# Reading a minibinder interface on nicotinamide-nucleotide adenylyltransferase

The target is nicotinamide-nucleotide adenylyltransferase from Saccharolobus solfataricus, an enzyme of NAD biosynthesis.

Target sequence: MSRGLYPGRFQPFHLGHLNVIKWSLERVDELIILVGSSQESHTVTNPFTAGERVEMIRNSLKDVGMDLSRIYIIPMPDILMNNIWAHYVSTYTPKFEVVFARNPLVVRIFKEAGYKVEIPPAFNREKYNSTYIRRLIILNDNWSELVPKPVYKYILEIKGDQRLREIVGTDK

Starting 68-residue minibinder: MEEVEYRDLSKRTKDKAMRAIERAERDARSTQESGRIEDDDGNTIYLTIYLAKEGELAGLRLLRRRRR

A model of the two together, with the target as the first chain:
Amino acid sequence: MSRGLYPGRFQPFHLGHLNVIKWSLERVDELIILVGSSQESHTVTNPFTAGERVEMIRNSLKDVGMDLSRIYIIPMPDILMNNIWAHYVSTYTPKFEVVFARNPLVVRIFKEAGYKVEIPPAFNREKYNSTYIRRLIILNDNWSELVPKPVYKYILEIKGDQRLREIVGTDK
Amino acid sequence: MEEVEYRDLSKRTKDKAMRAIERAERDARSTQESGRIEDDDGNTIYLTIYLAKEGELAGLRLLRRRRR
């Protein structure tokens, strides 16, 4: 029984993330989706709470018929010490044998801690990236095709698009 | 001048605005940058680009000056 770790902020969860999850589950029996910066919300770069992000991820995986018994979704607060970050993560997660990450710092930190790291394929990273999606939300442009349908619906239900625009302020 | 919305711009004008935003995110020295582009009708659009501390787009204001 093998288990992988997929860290990300998921602000918001998007189709690139979904594709990495599908790819990862072809390589391991179970996957830990680590929702990083779980303490952050209601800022420009982190508009959604960890609970909201967990909901978006879970709804999206359910929508595509994924076997949720293979999935852990674990929120993780930041710490300011990169040199112990891999150990910190391992303390609060079930054991995992491989890390799926592309971020060079994440890759280096886990490799130095002795973990196997595999870099997932790029899935249209110019469009499927959270910064671009947040930008489109701020600009009130069409972002519906960049995220799973449950993410789009959920953000509108919680008025998360209005939240992000209000954080940046129309009354500055 | 009149305030306009990004979503109401043509695709070509949106592309110009997006490039200005991307330059601001890359090069900014403050939380507010300015820009200027031209729409399809030759009107000048002045951009005020608001940036978060992390350098990411936080807001946009567009003011169009009509050609005479």
């Amino acid at each position: 029984m093998s288990r992988g770790l997929y860290p990300g902020r998921f602000q918001p969860f998007h189709l690139g993330h979904l594709n990495v999850i599908k790819w990862s589950l072809e390589r391991v029996d179970e996957l830990i989706i680590l929702v990083g910066s779980s303490q952050e919300s209601h800022t420009v770069t982190n508009p959604f709470t960890a609970g909201e992000r967990v909901e978006m991820i879970r709804n999206s995986l359910k929508d595509v018929g994924m076997d949720l018994s293979r999935i852990y979704i674990i929120p993780m607060p930041d710490i300011l010490m990169n040199n112990i970050w891999a150990h910190y993560v391992s303390t609060y997660t079930p054991k995992f044998e491989v890390v799926f990450a592309r971020n060079p710092l994440v890759v280096r930190i886990f490799k130095e801690a002795g973990y196997k790291v595999e870099i997932p394929p790029a899935f249209n990273r110019e469009k499927y990236n959270s910064t671009y999606i947040r930008r489109l939300i701020i600009l009130n442009d069409n972002w519906s095709e960049l995220v799973p349908k449950p993410v789009y619906k959920y953000i509108l239900e919680i008025k998360g698009d209005q939240r992000l625009r209000e954080i940046v302020g129309t009354d500055k | 001048m009149e305030e306009v919305e990004y979503r109401d711009l043509s695709k070509r004008t949106k592309d110009k605005a997006m490039r200005a935003i991307e330059r601001a995110e890359r090069d900014a020295r403050s939380t507010q940058e300015s820009g200027r582009i031209e729409d399809d009708d030759g009107n000048t659009i002045y951009l005020t680009i608001y940036l978060a501390k992390e350098g990411e787009l936080a807001g946009l204001r567009l003011l169009r000056r009509r050609r005479r």

The target site combines the helical residues Thr131, Tyr132, Arg134, Arg135, Leu136, Ile138, Leu139 and Val168 with the loop residues Val44, Thr45, Asn140 and Asp141.

All structures and changes in binding here come from computation, not experiment. Every mutation is in the binder, and each design is made from and compared with the best so far, called the working design.

## 1. Position 62

Q: Leu62, in strand 3, has no steady contact with the target. Does p.Leu62Phe matter?

A: Predicted affinity is far lower, and the binder cannot be placed reliably. Contacts do not explain this, though the larger ring may disturb the binder's fold.

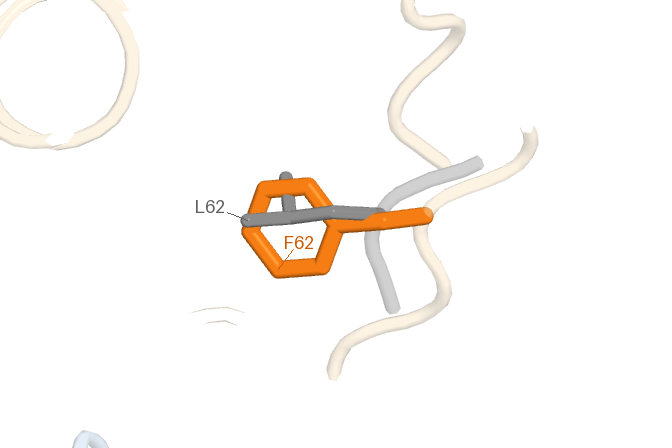
Close-up of p.Leu62Phe, old side chain gray and new orange, with no target residue (blue in these close-ups) near enough to draw. The close-ups each come from a single predicted structure, whose polar contacts are dashed; the text goes by what most predictions agree on, which may be fewer bonds.

## 2. Position 25

Q: Glu25, in helix 1, forms a salt bridge with target Arg135. What does p.Glu25Tyr do?

A: The design ranks lower. Tyr25 packs against Arg135 but cannot pair with its charge, the likely cost. Elsewhere, binder Met18 and Glu56 gain contacts with target Tyr132 and Val44, while binder Ile21 and Ala58 lose target Leu139 and Val168.

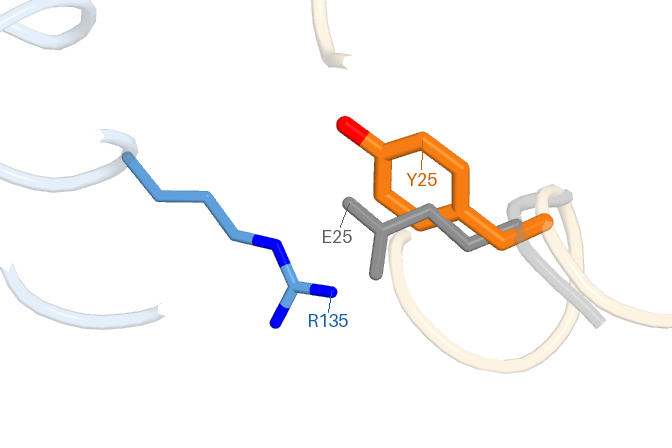
Close-up of p.Glu25Tyr with target Arg135.

## 3. Position 60

Q: Leu60, in strand 3, rests against target Leu139. How does p.Leu60Ala fare?

A: It is computed to be favorable and becomes the working design. Ala60 only grazes Leu139, but binder Met18 gains contact with target Tyr132. Removing bulk may let the neighboring helix settle better.

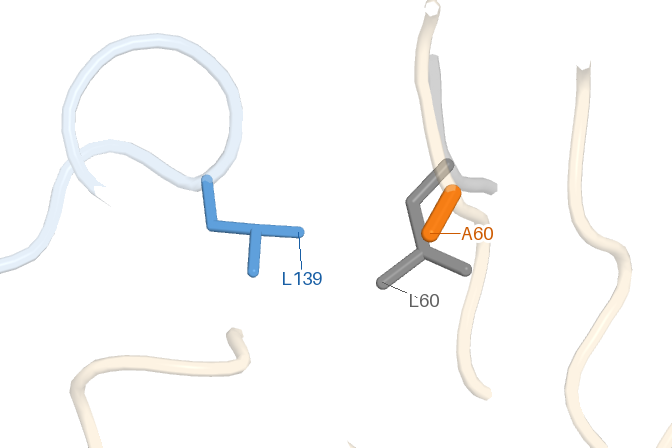
Close-up of p.Leu60Ala with target Leu139.

## 4. Position 7

Q: The loop residue Arg7 lies against target Asn140 and Asp141. What follows from p.Arg7Thr?

A: It is predicted to weaken binding. Thr7 merely brushes those two residues and target Leu139, so it is probably too short to cover this loop. It also lacks a positive charge to complement Asp141.

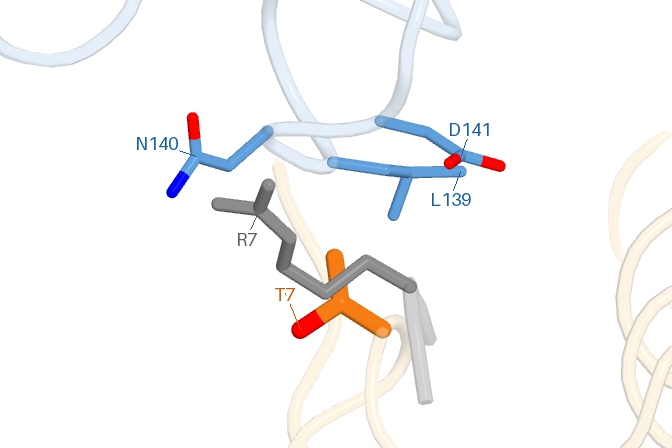
Close-up of p.Arg7Thr with target Leu139, Asn140 and Asp141.

## 5. Positions 22 and 52

Q: Glu22, in helix 1, packs and forms a salt bridge with target Arg135, while Ala52, in a loop, contacts target Val44. What happens with p.Glu22Met plus p.Ala52Ser?

A: The pair comes out ahead in the prediction and joins the working design. Met22 keeps the packing without the salt bridge, and Ser52 stays against Val44. Binder Glu56 gains a hydrogen bond to target Thr45, which binder Glu54 no longer packs against. Methionine may suit arginine's hydrocarbon stem, but neither mutation can be credited alone.

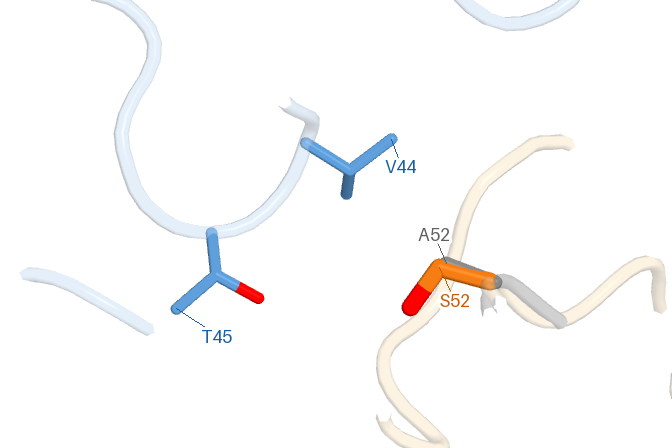
Close-up of p.Ala52Ser with target Val44 and Thr45.

## 6. Position 52

Q: Ser52 sits against target Val44. What is the effect of p.Ser52Leu?

A: Predicted affinity is lower. Leu52 still meets Val44, but binder Glu56 loses both its hydrogen bond to target Thr45 and its salt bridge with target Arg134. The extra bulk probably shifts the binder's loop.

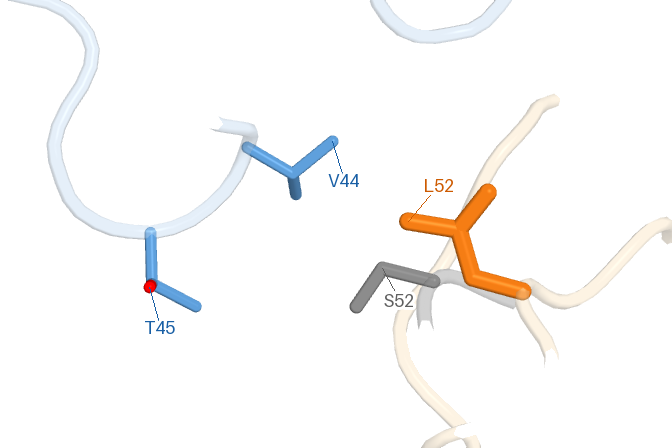
Close-up of p.Ser52Leu with target Val44 and Thr45.

## 7. Positions 7 and 22

Q: Arg7 covers target Asn140 and Asp141, and Met22 lies along target Arg135. How do p.Arg7Pro and p.Met22Thr fare together?

A: They rank lower. Pro7 retains both contacts, and Thr22 trades packing for a hydrogen bond to Arg135. Losing either the charge at 7 or the long nonpolar chain at 22 could be responsible.

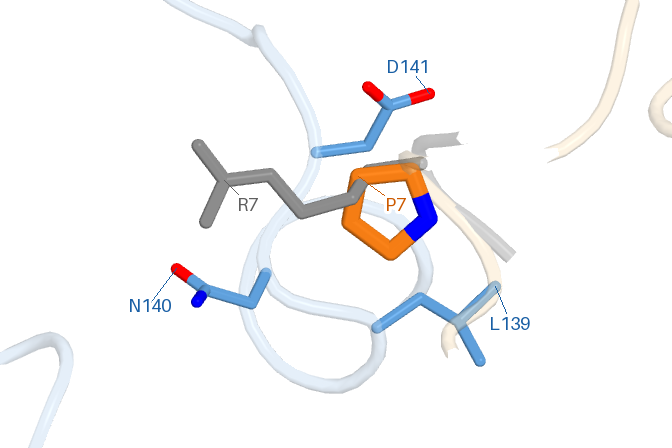
Close-up of p.Arg7Pro with target Leu139, Asn140 and Asp141.

## 8. Positions 56 and 57

Q: In a binder loop, Glu56 packs and hydrogen-bonds with target Thr45 and forms a salt bridge with target Arg134. Leu57 nestles against target Arg135, Ile138 and Leu139. What do p.Glu56Gln and p.Leu57Gln do?

A: They are computed to be strongly unfavorable, leaving no dependable model of the complex. One removes a charge and the other puts a polar amide on a hydrophobic patch. Either could explain the result.

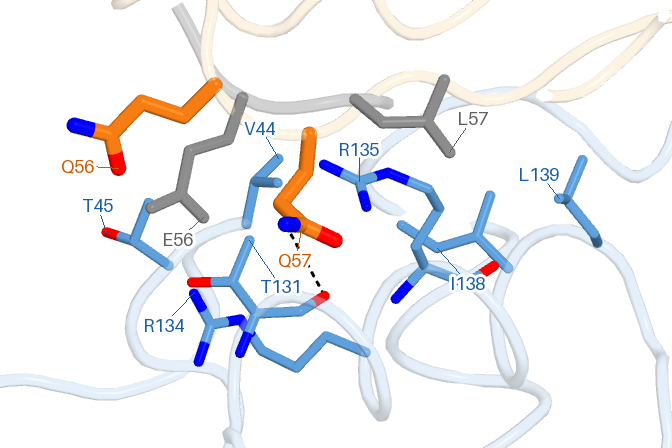
Close-up of p.Glu56Gln and p.Leu57Gln with target Val44, Thr45, Thr131, Arg134, Arg135, Ile138 and Leu139.

## 9. Positions 18 and 57

Q: Met18, in helix 1, contacts target Tyr132 and Arg135, and Leu57 meets target Arg135, Ile138 and Leu139. What comes of p.Met18Leu with p.Leu57Lys?

A: The design falls far behind in the prediction, and its placement is uncertain. Lysine would bring positive charge to a nonpolar patch beside arginines, though branching at 18 may also contribute.

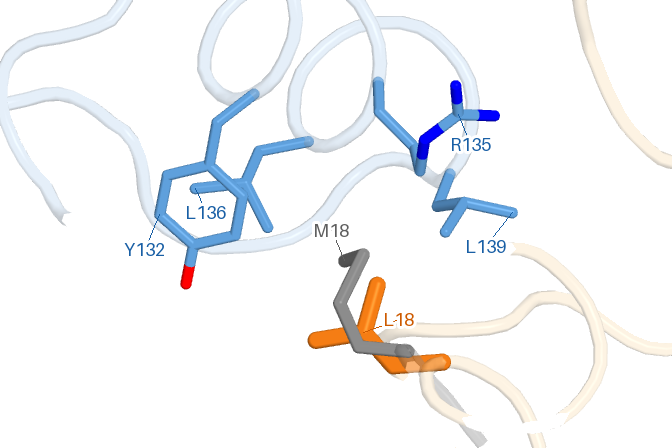
Close-up of p.Met18Leu with target Tyr132, Arg135, Leu136 and Leu139.

## 10. Position 6

Q: The loop residue Tyr6 lies against target Leu139 and Asp141. How does p.Tyr6Ile compare?

A: It ranks far lower, with no trustworthy bound arrangement. Isoleucine is hydrophobic, but probably lacks the reach and flat shape with which tyrosine spans these residues.

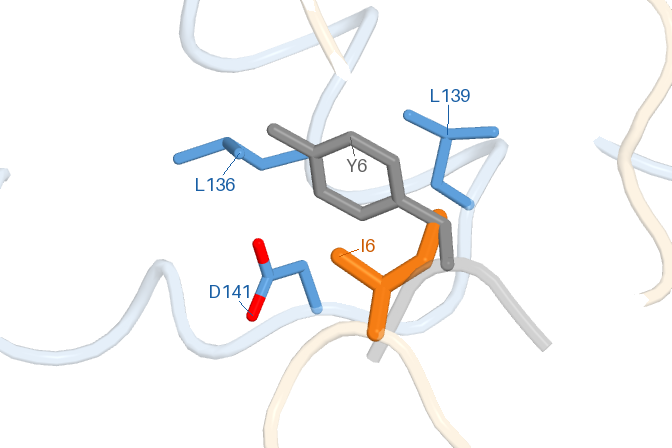
Close-up of p.Tyr6Ile with target Leu136, Leu139 and Asp141.

## 11. Position 58

Q: Ala58, in strand 3, touches target Val168. What does p.Ala58Arg bring?

A: It is predicted to weaken binding greatly. Arg58 keeps that contact and hydrogen-bonds to the backbone of target Ile167. However, binder Ser52 loses target Val44, and binder Glu56 loses its hydrogen bond to target Thr45. Fitting arginine in seems to displace the adjoining loop.

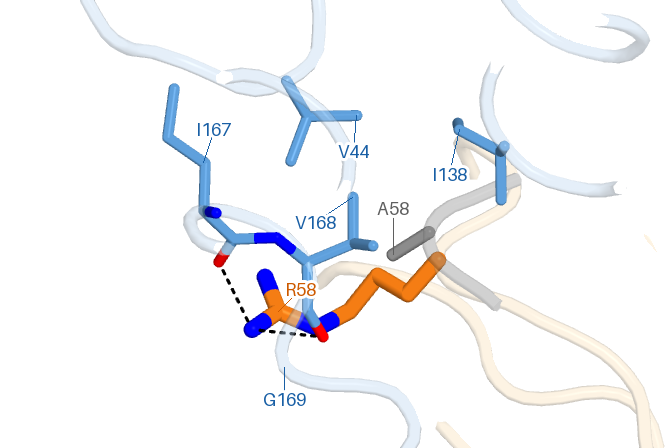
Close-up of p.Ala58Arg with target Val44, Ile138, Ile167, Val168 and Gly169.

## 12. Position 14

Q: Lys14, in helix 1, forms a salt bridge with target Asp141. What results from p.Lys14Arg?

A: Predicted affinity is much lower. The salt bridge survives, but binder Arg7 stops packing against Asp141. The broader guanidinium group may crowd it out, although that hardly explains so large a drop.

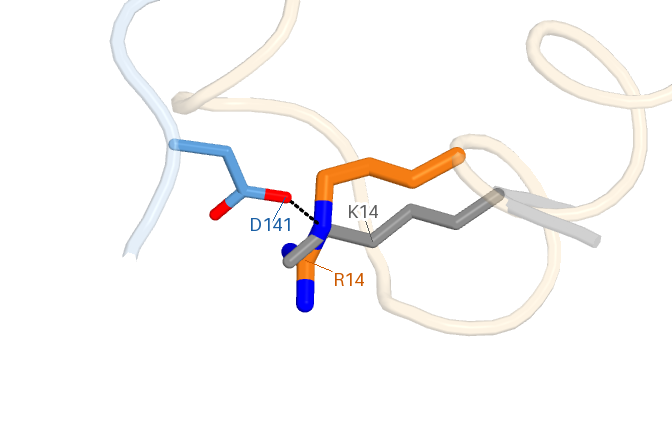
Close-up of p.Lys14Arg with target Asp141.

## 13. Position 22

Q: Met22 packs along target Arg135. How does p.Met22Trp rank?

A: It ranks far lower. Trp22 also contacts Arg135, so the contacts offer no clear explanation. A bulky, rigid ring may fit less well than a flexible chain.

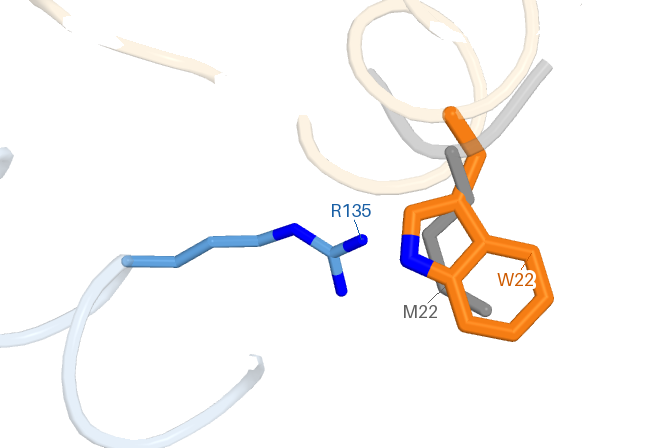
Close-up of p.Met22Trp with target Arg135.

## 14. Positions 6 and 54

Q: Tyr6 contacts target Leu139 and Asp141, while the loop residue Glu54 just grazes target Thr45. What is the effect of p.Tyr6Trp with p.Glu54Asp?

A: The combination is computed to be very unfavorable. Trp6 keeps both contacts and adds a hydrogen bond to Asp141, and Asp54 remains marginal. Binder Arg7 gains a hydrogen bond to target Asn140 but loses its packing on Asp141. The larger ring may shift Arg7, but a cost at 54 cannot be excluded.

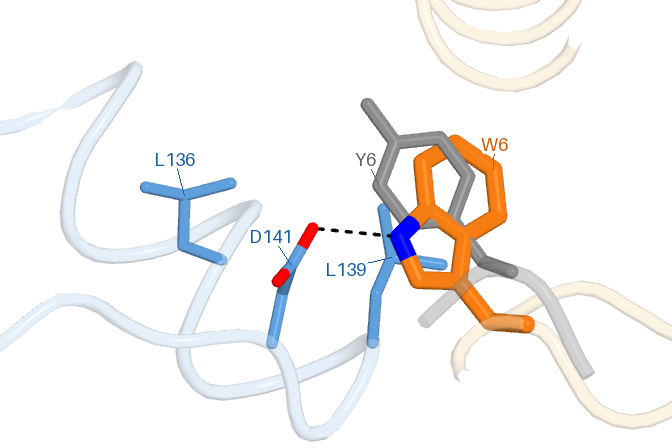
Close-up of p.Tyr6Trp with target Leu136, Leu139 and Asp141.

## 15. Position 25

Q: Glu25 pairs with the charge of target Arg135. What happens with p.Glu25Pro?

A: The design comes out far behind in the prediction and has no reliable docking position. Like tyrosine, proline cannot form the salt bridge, and it probably distorts helix 1 too.

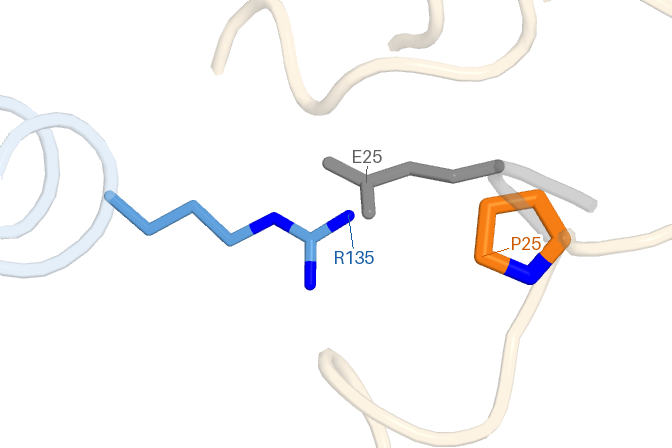
Close-up of p.Glu25Pro with target Arg135.

## 16. Position 59

Q: Gly59, in strand 3, makes only faint contact with target Ile138 and Val168. What does p.Gly59Lys do?

A: It is predicted to strengthen binding and enters the working design. Lys59 packs against Val168, plausibly through its hydrocarbon stem. Replacing glycine may also steady the strand.

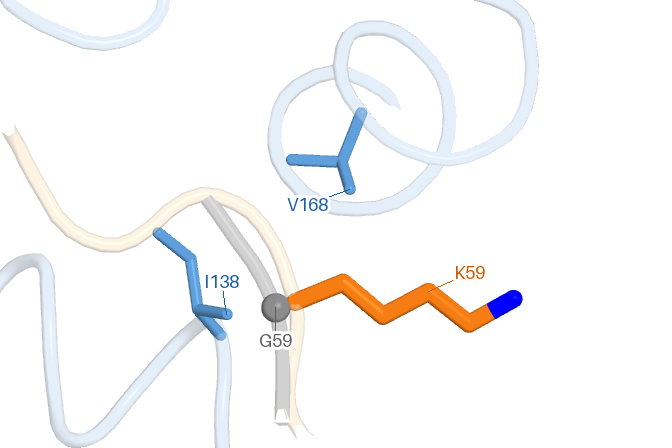
Close-up of p.Gly59Lys with target Ile138 and Val168.

## 17. Positions 6 and 52

Q: Tyr6 spans target Leu139 and Asp141, and Ser52 adjoins target Val44. How do p.Tyr6Val and p.Ser52Trp compare?

A: Predicted affinity is far lower, and the bound arrangement is uncertain. Both echo earlier setbacks, a short branched residue at 6 and bulk at 52, but their effects cannot be separated here.

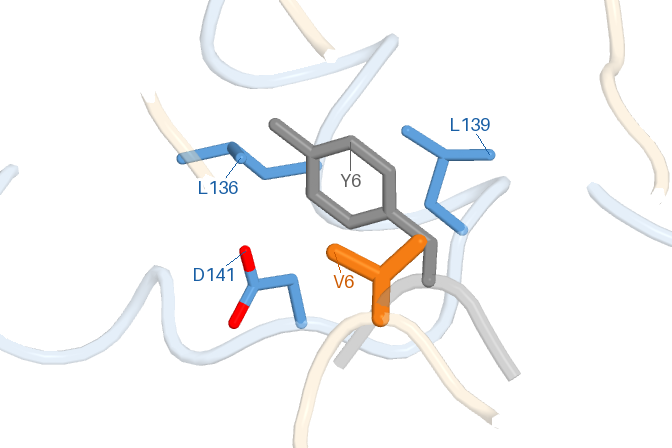
Close-up of p.Tyr6Val with target Leu136, Leu139 and Asp141.

## 18. Position 32

Q: Gln32, in strand 1, makes no lasting contact with the target. Does p.Gln32Arg matter?

A: The ranking is essentially unchanged, and the working design stays as it is. Arg32 also stays clear of the target, which probably explains the indifference.

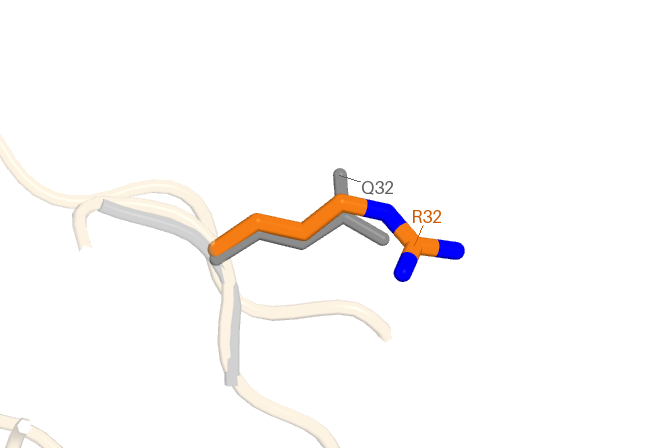
Close-up of p.Gln32Arg, with no target residue near enough to draw.

## What the target wants from a binder

The best design carries p.Glu22Met, p.Ala52Ser, p.Gly59Lys and p.Leu60Ala. It ranks far higher than the start, and its interface is predicted with confidence.

Final sequence: MEEVEYRDLSKRTKDKAMRAIMRAERDARSTQESGRIEDDDGNTIYLTIYLSKEGELAKARLLRRRRR

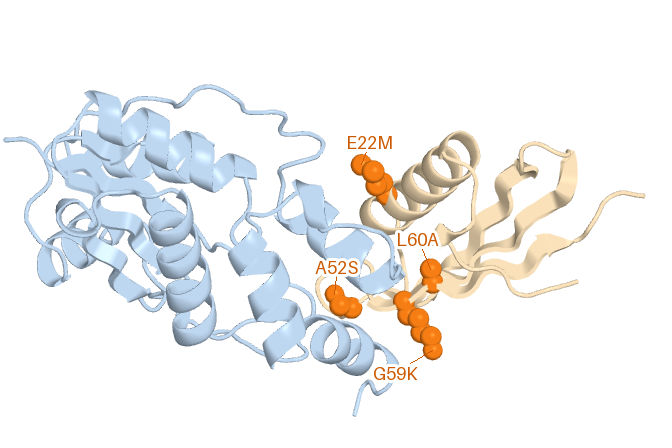
The final complex, target pale blue and binder pale orange, with side chains that differ from the start as orange spheres.

The predictions favor nonpolar packing in the middle of the site. Binder Leu57 covers target Arg135, Ile138 and Leu139, supported by binder Ile21 on Leu139, Met18 on Tyr132 and Arg135, and Met22 on Arg135. Around this center they favor complementary charges: binder Glu25 for Arg135, Glu56 for Arg134, and specifically Lys14 for Asp141. The evidence for Met18, Glu56 and Leu57 comes from paired mutations, and Ile21 is untested.

At the edges, the predictions favor binder Tyr6 and Arg7 along target residues 139 to 141, and Lys59 against target Val168. Small side chains are preferred at binder positions 52, 58 and 60.

They disfavor polar residues at 57, proline at 25, short branched residues at 6, and large rings at 22 and even at 62, away from the interface. An added hydrogen bond is no guarantee of higher predicted affinity, especially when neighboring contacts are lost.